Student: The target is ribonuclease VapC from an Akkermansiaceae bacterium.

Target sequence: MIRCLLDVNVLIALLDAGHAFHQRAHQWWAASSRAWASCPLTENGLVRIMSSTAYSKEDNFSVDDITARLSYFAEHTDHAFWIDDLTVRNTSRFQLSHLISSRHLTNVYLLALAVKNEGQLVTFDQHVPNHSVVGAEPRHLRVI

Starting minibinder: MLWEELFKVLEKILEKHKRKRRRFVILYRDEDGKDVIMLEIDGEIIYIYEDDDGEIRVRRERRR

Structure prediction before any mutation:
């Protein structure tokens, strides 16, 4: 059984019934081990995006509202918190010369964190450049 | 599977509230290992679950 690091968009899709990929995320989640992880990047990213005016619009979700719902999910599921203890400057973990676009940098980092923790990054992004992460194998990445 | 039946009930409830923006959903397991869906719609909390007789129930409560 492998613990899944949920990227920010997958986590949003699970929690928000209004998300375009809500049904896809839940179909995966229900059939999975339901053992998941978060890290400071994914937790902070979730809260910032869902509480932003661009996302919440007239509903205006507060930081406190989103944080409480994240806490409820973590408390009721098999959750682990993984610290952000990698640096992209470490060439034994990262080969960033292969990274053509900086837009993938966050998922490259998250993939490296999943490799380090012997887990699996779960994402909607079909173009995560796994050659940028030393030791990344197919088992470390799940595109749903 | 039981979660598929719970999710069918969830979809019916979500369809009735498709104009609502504040719809949070969590699928988890209770103390007995049974699947539970918790849905929050505009401050009302709805639980979709299996009772002791194996029947799917919907329980509503107001957010405190």
């Amino acid at each position: 059984m492998i613990r899944c690091l949920l990227d920010v968009n997958v986590l949003i899709a699970l929690l928000d019934a209004g998300h375009a990929f809500h049904q896809r995320a839940h179909q995966w989640w229900a059939a999975s081990s339901r053992a998941w992880a978060s890290c400071p990047l994914t937790e902070n990213g979730l809260v910032r995006i869902m509480s932003s005016t661009a996302y919440s619009k007239e509903d205006n979700f507060s930081v406190d509202d989103i944080t409480a719902r994240l806490s409820y999910f973590a408390e009721h599921t098999d959750h682990a918190f993984w610290i952000d203890d990698l640096t992209v400057r470490n060439t034994s973990r990262f080969q960033l010369s292969h990274l053509i676009s900086s837009r993938h940098l966050t998922n490259v980092y998250l993939l490296a964190l999943a490799v380090k923790n012997e887990g699996q990054l779960v994402t909607f992004d079909q173009h995560v450049p796994n050659h940028s992460v030393v030791g990344a194998e197919p088992r470390h990445l799940r595109v749903i | 599977m039981l979660w598929e039946e719970l999710f069918k009930v969830l979809e019916k409830i979500l369809e009735k509230h498709k104009r609502k923006r504040r719809r949070f959903v969590i699928l988890y397991r209770d103390e007995d290992g049974k699947d539970v869906i918790m849905l929050e719609i505009d401050g009302e909390i709805i639980y979709i679950y299996e009772d002791d007789d194996g029947e799917i129930r919907v329980r509503r409560e107001r957010r405190r």

All structures and binding effects discussed here are computed predictions, not experimental findings. What happens in the first step, with the binder mutations F24S and D35N?

Tutor: The design ranks far worse and cannot be placed reliably on the target. Binder Phe24, on the first strand, lies against target Met50, Phe61, Ile66 and Arg69, while binder Asp35, on the second, forms a salt bridge with target Arg34. Serine gives up hydrophobic bulk and asparagine gives up the charge; either loss could matter.

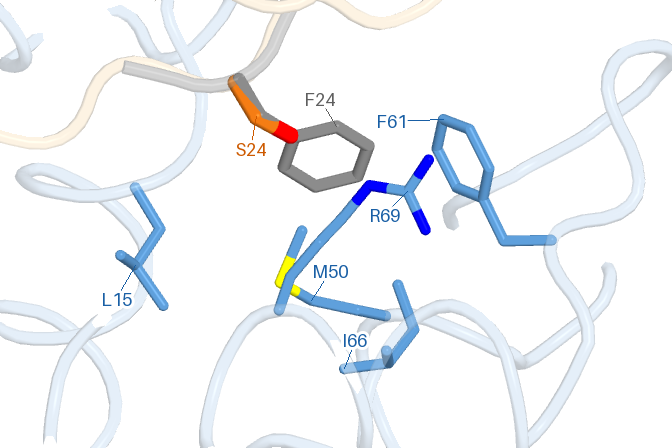
F24S laid onto the parent's pose near target Met50, Phe61, Ile66 and Arg69, with the old side chain gray, the new one orange and target residues blue. The close-ups each come from a single predicted structure, whose polar contacts are dashed; the text goes by what most predictions agree on, which may be fewer bonds.

Student: What about V25L and I26Y, along the first strand?

Tutor: The modelled interface deteriorates sharply, leaving no dependable pose. Binder Val25 makes a backbone hydrogen bond with target Leu15 and touches Ala17 and His22. Binder Ile26 meets target Leu15, Tyr72 and Phe73. Leucine may suit the strand less well, or tyrosine's hydroxyl may be hard to bury.

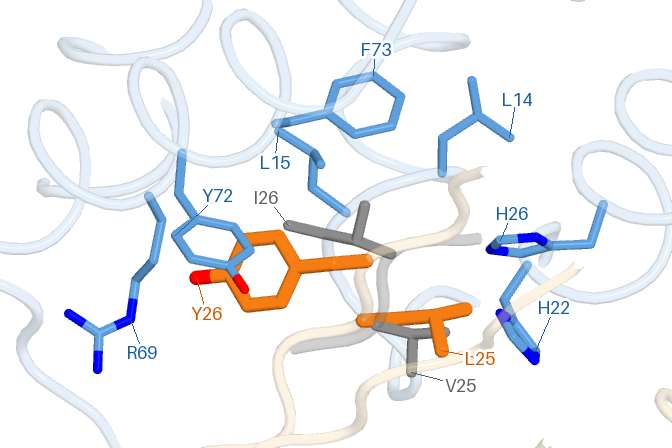
V25L and I26Y near target Leu15, His22, Tyr72 and Phe73.

Student: And R23M with D35F?

Tutor: That ranks worse. Binder Met23 keeps the arginine's backbone hydrogen bond to target Ala17 and adds packing there. Binder Phe35 touches target Ala30, but the salt bridge to Arg34 goes, as does binder Arg22's hydrogen bond to target Asp59. The new packing apparently doesn't repay those losses.

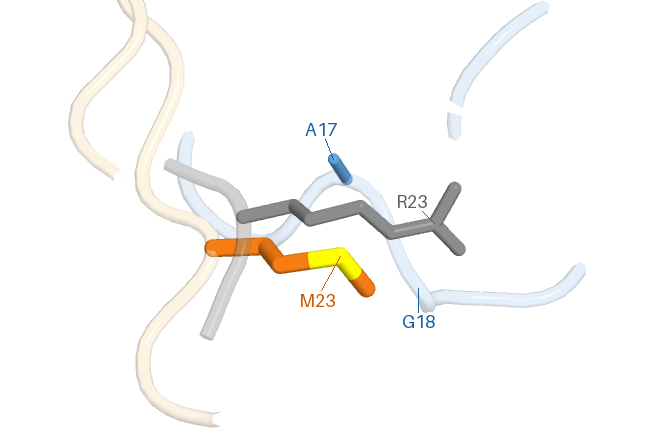
R23M beside target Ala17 and Gly18.

Student: How do L14M, in the helix, and Y28R, on the first strand, fare?

Tutor: They are expected to hurt. Binder position 14 still touches target Ala17, and position 28 still rests on target His76, so the contacts don't explain the drop.

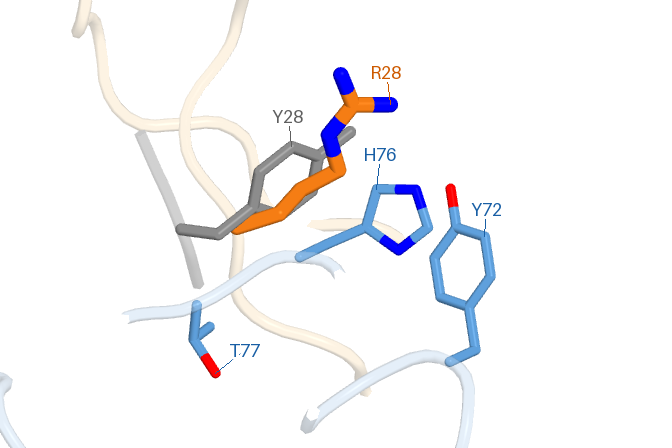
Y28R near target Tyr72, His76 and Thr77.

Student: What do F24L and L27K do?

Tutor: They rank far worse, with no trustworthy placement. Binder Leu27 hydrogen-bonds through its backbone to target Trp29 and sits against Trp29, Ala30 and Arg34. Lysine would bring a positive charge near that arginine, a plausible cost, though the smaller side chain at binder position 24 may contribute.

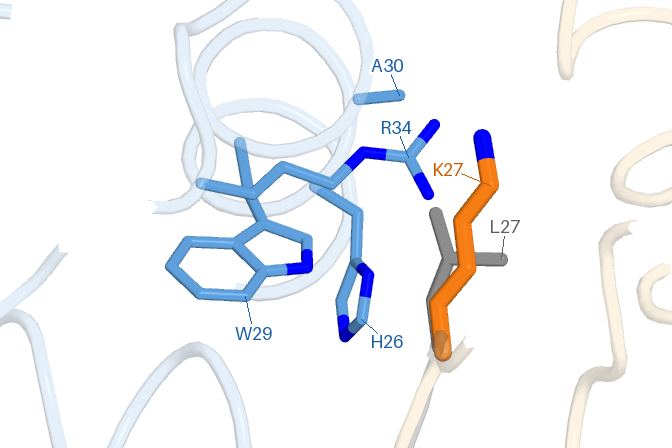
L27K laid onto the parent's pose near target His26, Trp29, Ala30 and Arg34.

Student: Suppose the mutations are L27Y and R29Y.

Tutor: The modelled interface deteriorates badly, and the binder's position becomes uncertain. Tyrosine may be too bulky for binder Leu27's place beside target Trp29. Binder Arg29 lies against target Arg34, and removing that pairing of like charges does not rescue this variant.

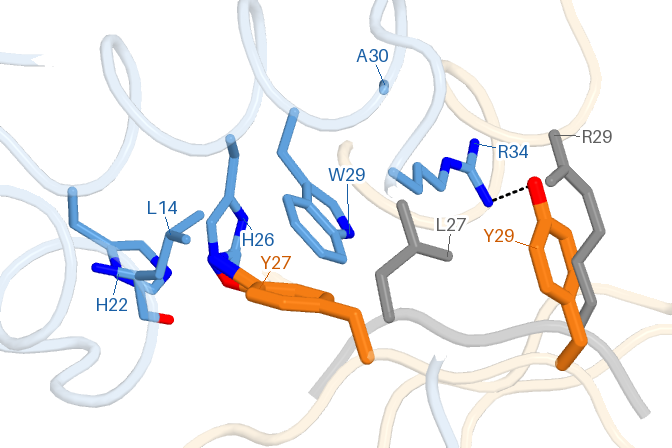
L27Y and R29Y near target His26, Trp29, Ala30 and Arg34.

Student: And L27P with R29L, at the same positions?

Tutor: This one ranks worse. Binder Pro27 lacks leucine's backbone hydrogen bond to target Trp29, but stays against that ring and trades target Ala30 and Arg34 for His26 and Phe73. Binder Leu29 only grazes target Arg34 and His76. This step alone cannot say which change is costly.

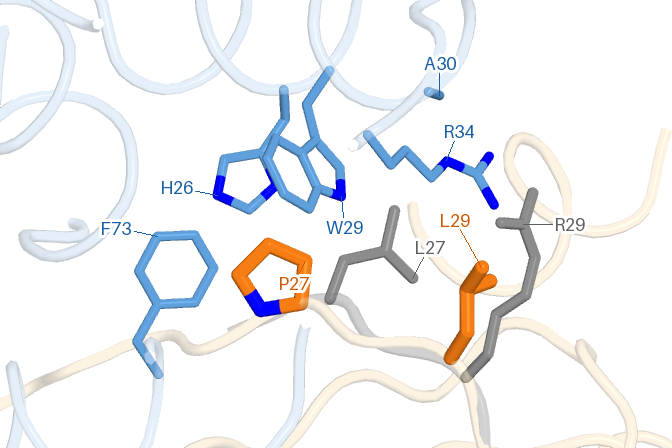
L27P and R29L near target His26, Trp29, Arg34 and Phe73.

Student: What about W3Y and R29Q?

Tutor: They are expected to hurt a great deal, and no reliable complex emerges. In the parent, still the starting design, the binder's helix sets Trp3 against target Gln27 and Ala30. The mutations shrink that ring and remove the binder arginine beside target Arg34.

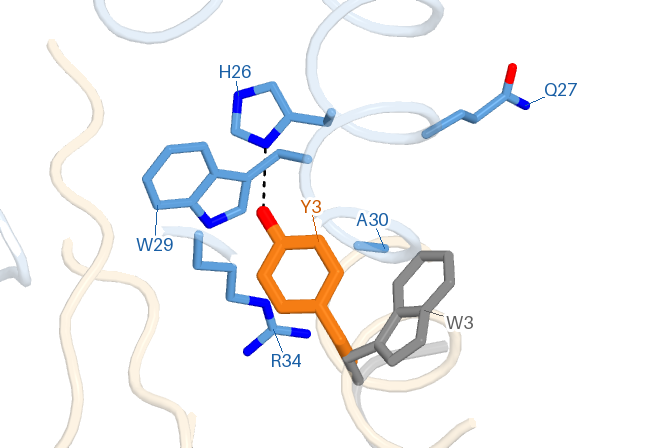
W3Y near target His26, Gln27, Trp29 and Ala30.

Student: What if W3Y comes with R64Q instead?

Tutor: The ranking is essentially unchanged, so the parent stays. Binder Tyr3 keeps target Ala30, leaves Gln27 and hydrogen-bonds to His26. Binder position 64 has no lasting contact either way. Tyrosine seems tolerated, which casts suspicion on R29Q in the previous step.

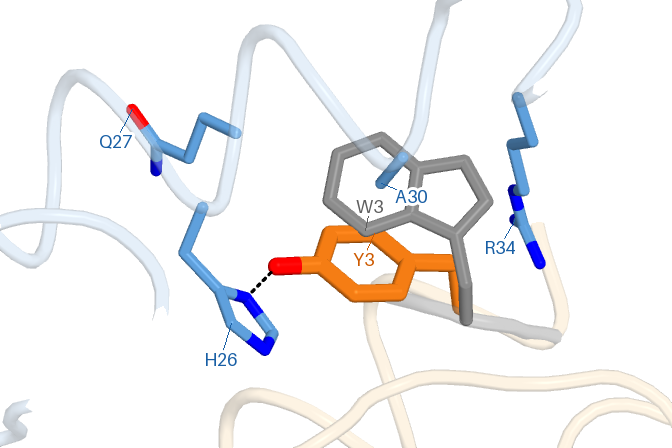
W3Y near target His26, Gln27, Ala30 and Arg34.

Student: How does F24M with R29L compare?

Tutor: It ranks far worse, without a credible pose. Flexible methionine may replace binder Phe24's ring poorly against target Met50 and Phe61, but binder Arg29 is lost too, so the blame cannot be divided.

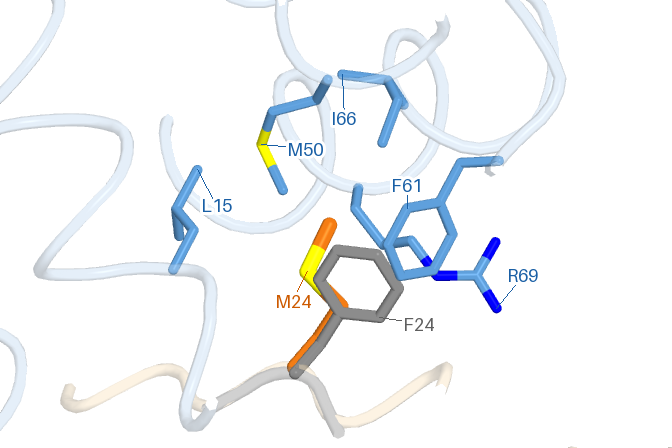
F24M among target Met50, Phe61, Ile66 and Arg69.

Student: And F24V with L27G?

Tutor: The modelled interface deteriorates severely, and the docking is unresolved. Valine has less reach toward target Met50 and Phe61. Glycine offers target Trp29 no side chain and may loosen the binder's strand.

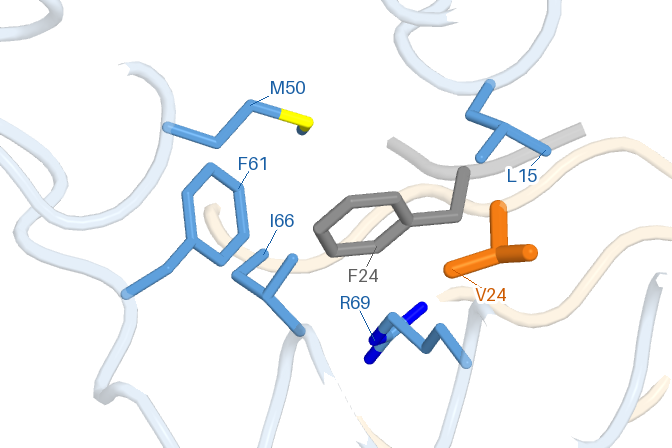
F24V among target Met50, Phe61, Ile66 and Arg69.

Student: What comes of pairing W3Y with F24L?

Tutor: The pair ranks far worse. Binder Tyr3 again hydrogen-bonds to target His26, but binder Leu24 holds only target Phe61 and Arg69, losing Met50 and Ile66. Binder Leu27 also loses its hydrogen bond to target Trp29 and its contacts with Ala30 and Arg34. The strand seems less well seated at both places.

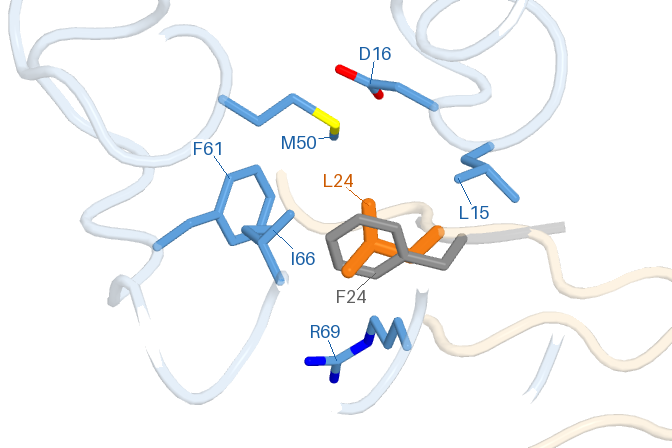
F24L among target Leu15, Met50, Phe61, Ile66 and Arg69.

Student: What about F24Y and I26Q?

Tutor: They are expected to hurt badly, and the binder finds no convincing position. Both add polar groups to largely hydrophobic sites, near target Met50 and near target Leu15 and Phe73. Burying such groups without partners is a likely penalty.

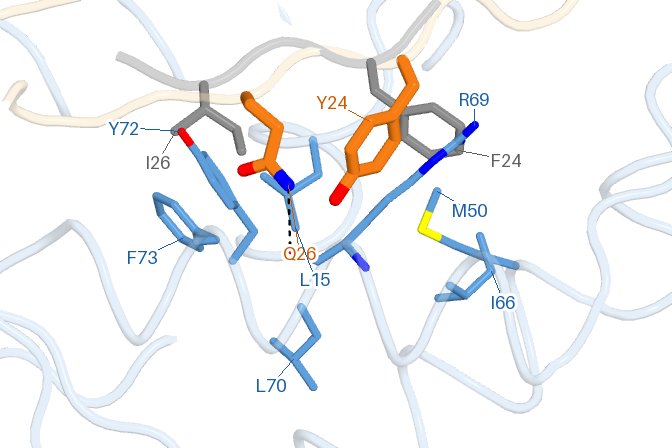
F24Y and I26Q near target Leu15, Met50, Tyr72 and Phe73.

Student: And R22E with F24I?

Tutor: The variant ranks far worse, with its placement in doubt. Binder Arg22, in a loop, touches target Asp59 and Phe61 and hydrogen-bonds to the Asp59 backbone. Glutamate could repel that aspartate, while branched isoleucine may fit binder Phe24's site poorly.

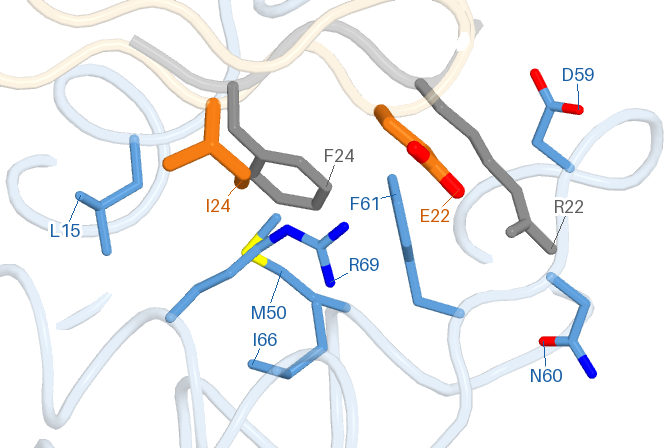
F24I and R22E near target Met50, Asp59, Phe61 and Arg69.

Student: What happens with W3Y and L27P?

Tutor: The modelled interface improves, and this becomes the parent. Binder Tyr3 hydrogen-bonds to target His26 and lies against Trp29 and Ala30. Binder Pro27 nestles among target His26, Trp29 and Phe73. The gain comes despite lost hydrogen bonds from binder positions 22 and 27, and despite binder Phe24 leaving target Phe61 and Ile66.

Since W3Y looks neutral alongside R64Q, proline's compact ring probably helps, though the two mutations may cooperate. Unlike the earlier proline variant, this one keeps binder Arg29.

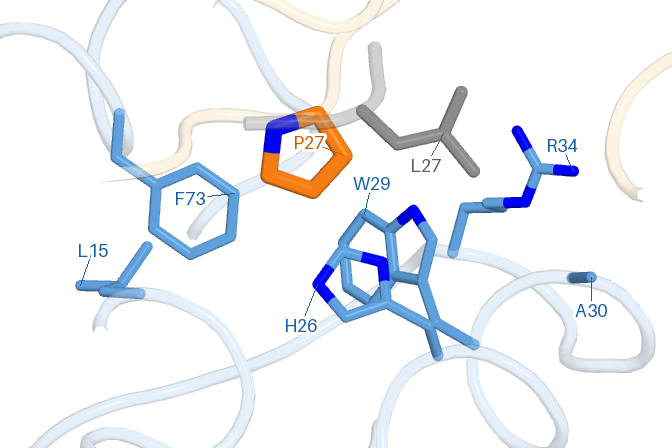
L27P near target His26, Trp29 and Phe73.

Student: On that parent, what do F7T and P27T do?

Tutor: They rank far worse. Phe7, in the binder's helix, covers target His22, Gln23 and His26, whereas threonine merely brushes His26. Binder Thr27 hydrogen-bonds to target His26 and keeps Trp29 but loses Phe73, and binder Tyr3 slips off target Trp29. The new hydrogen bond seems a poor exchange for that packing.

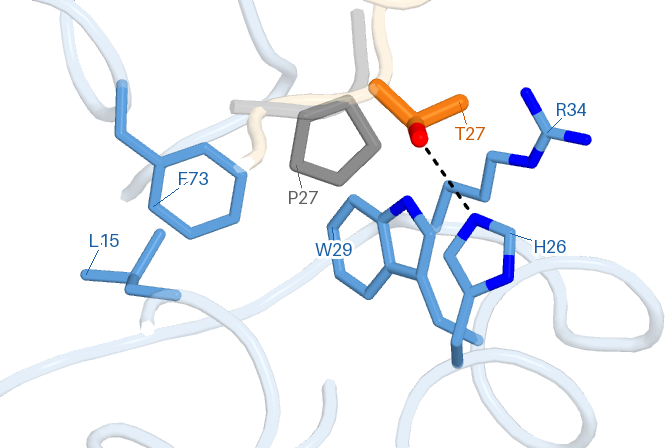
P27T near target His26, Trp29 and Phe73.

Student: How about F24L with I26F?

Tutor: Together they are expected to help, and both are carried forward. In the parent, binder Ile26 touches target Tyr72 and Phe73; phenylalanine also reaches Leu15 and Arg69. At binder position 24, leucine keeps target Arg69 and exchanges Leu15 and Met50 for Phe61. Binder Val25 loses its contact with target Ala17.

Earlier F24L variants rank far worse, so the larger ring at position 26 may compensate for the smaller neighbor. The parent also differs, however, and neither mutation is tested alone.

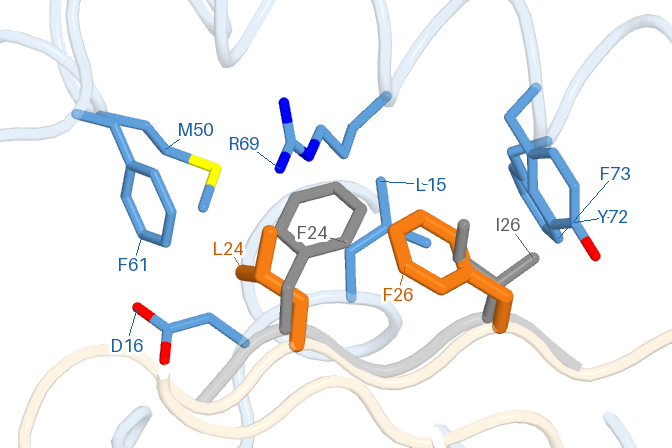
F24L and I26F near target Leu15, Phe61, Arg69, Tyr72 and Phe73.

Student: And R29L with D35L?

Tutor: The modelled interface deteriorates greatly, with no secure pose, so the parent stands. Binder Arg29 and Asp35 both meet target Arg34. Leucines remove the like charge but also the salt bridge, perhaps dismantling a cluster in which the aspartate balances both arginines.

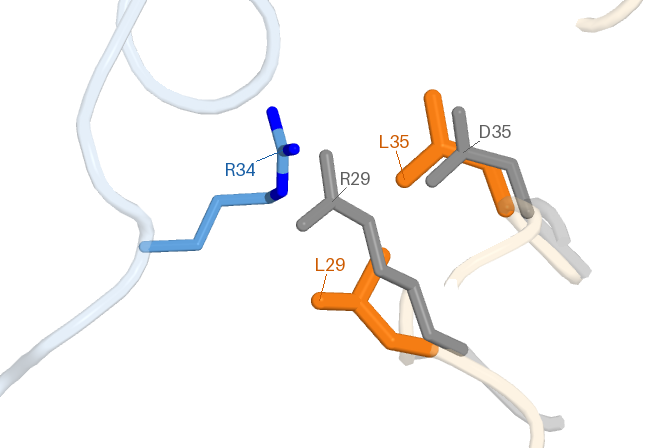
R29L and D35L beside target Arg34.

Student: Which design comes out best overall?

Tutor: The one carrying W3Y, F24L, I26F and L27P. It ranks far better than the start, and its interface is predicted with confidence.

Final sequence: MLYEELFKVLEKILEKHKRKRRRLVFPYRDEDGKDVIMLEIDGEIIYIYEDDDGEIRVRRERRR

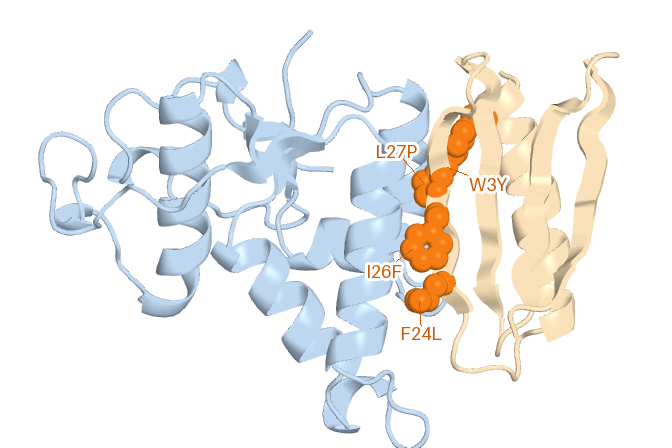
The whole final complex, with the target pale blue, the binder pale orange and side chains that differ from the start as orange spheres.

Student: So what does this target want from a binder?

Tutor: The predictions favor a strand anchored by backbone hydrogen bonds, from binder Arg23 to target Ala17 and from binder Val25 to target Leu15, with hydrophobic side chains that fit as a set. Binder Phe26 spreads an aromatic ring across target Leu15, Arg69, Tyr72 and Phe73, and compact binder Pro27 meets target Leu14, His26, Trp29 and Phe73. Binder position 24 takes phenylalanine or leucine, the latter favored only in the design that also has Phe26 and Pro27.

On the binder's helix, they favor aromatics at positions 3 and 7, around target His26. Around the edge, the best design keeps salt bridges from binder Arg22, Asp35 and Glu40 to target Asp65, Arg34 and Arg69, respectively, though Glu40 is never varied.

They disfavor variants with polar replacements at binder positions 7, 24, 26 or 27, and every variant that replaces binder Asp35 or Arg29, even though that arginine sits beside a like charge. Because the mutations come in pairs, these preferences are inferences, and each side chain is best judged together with its neighbors.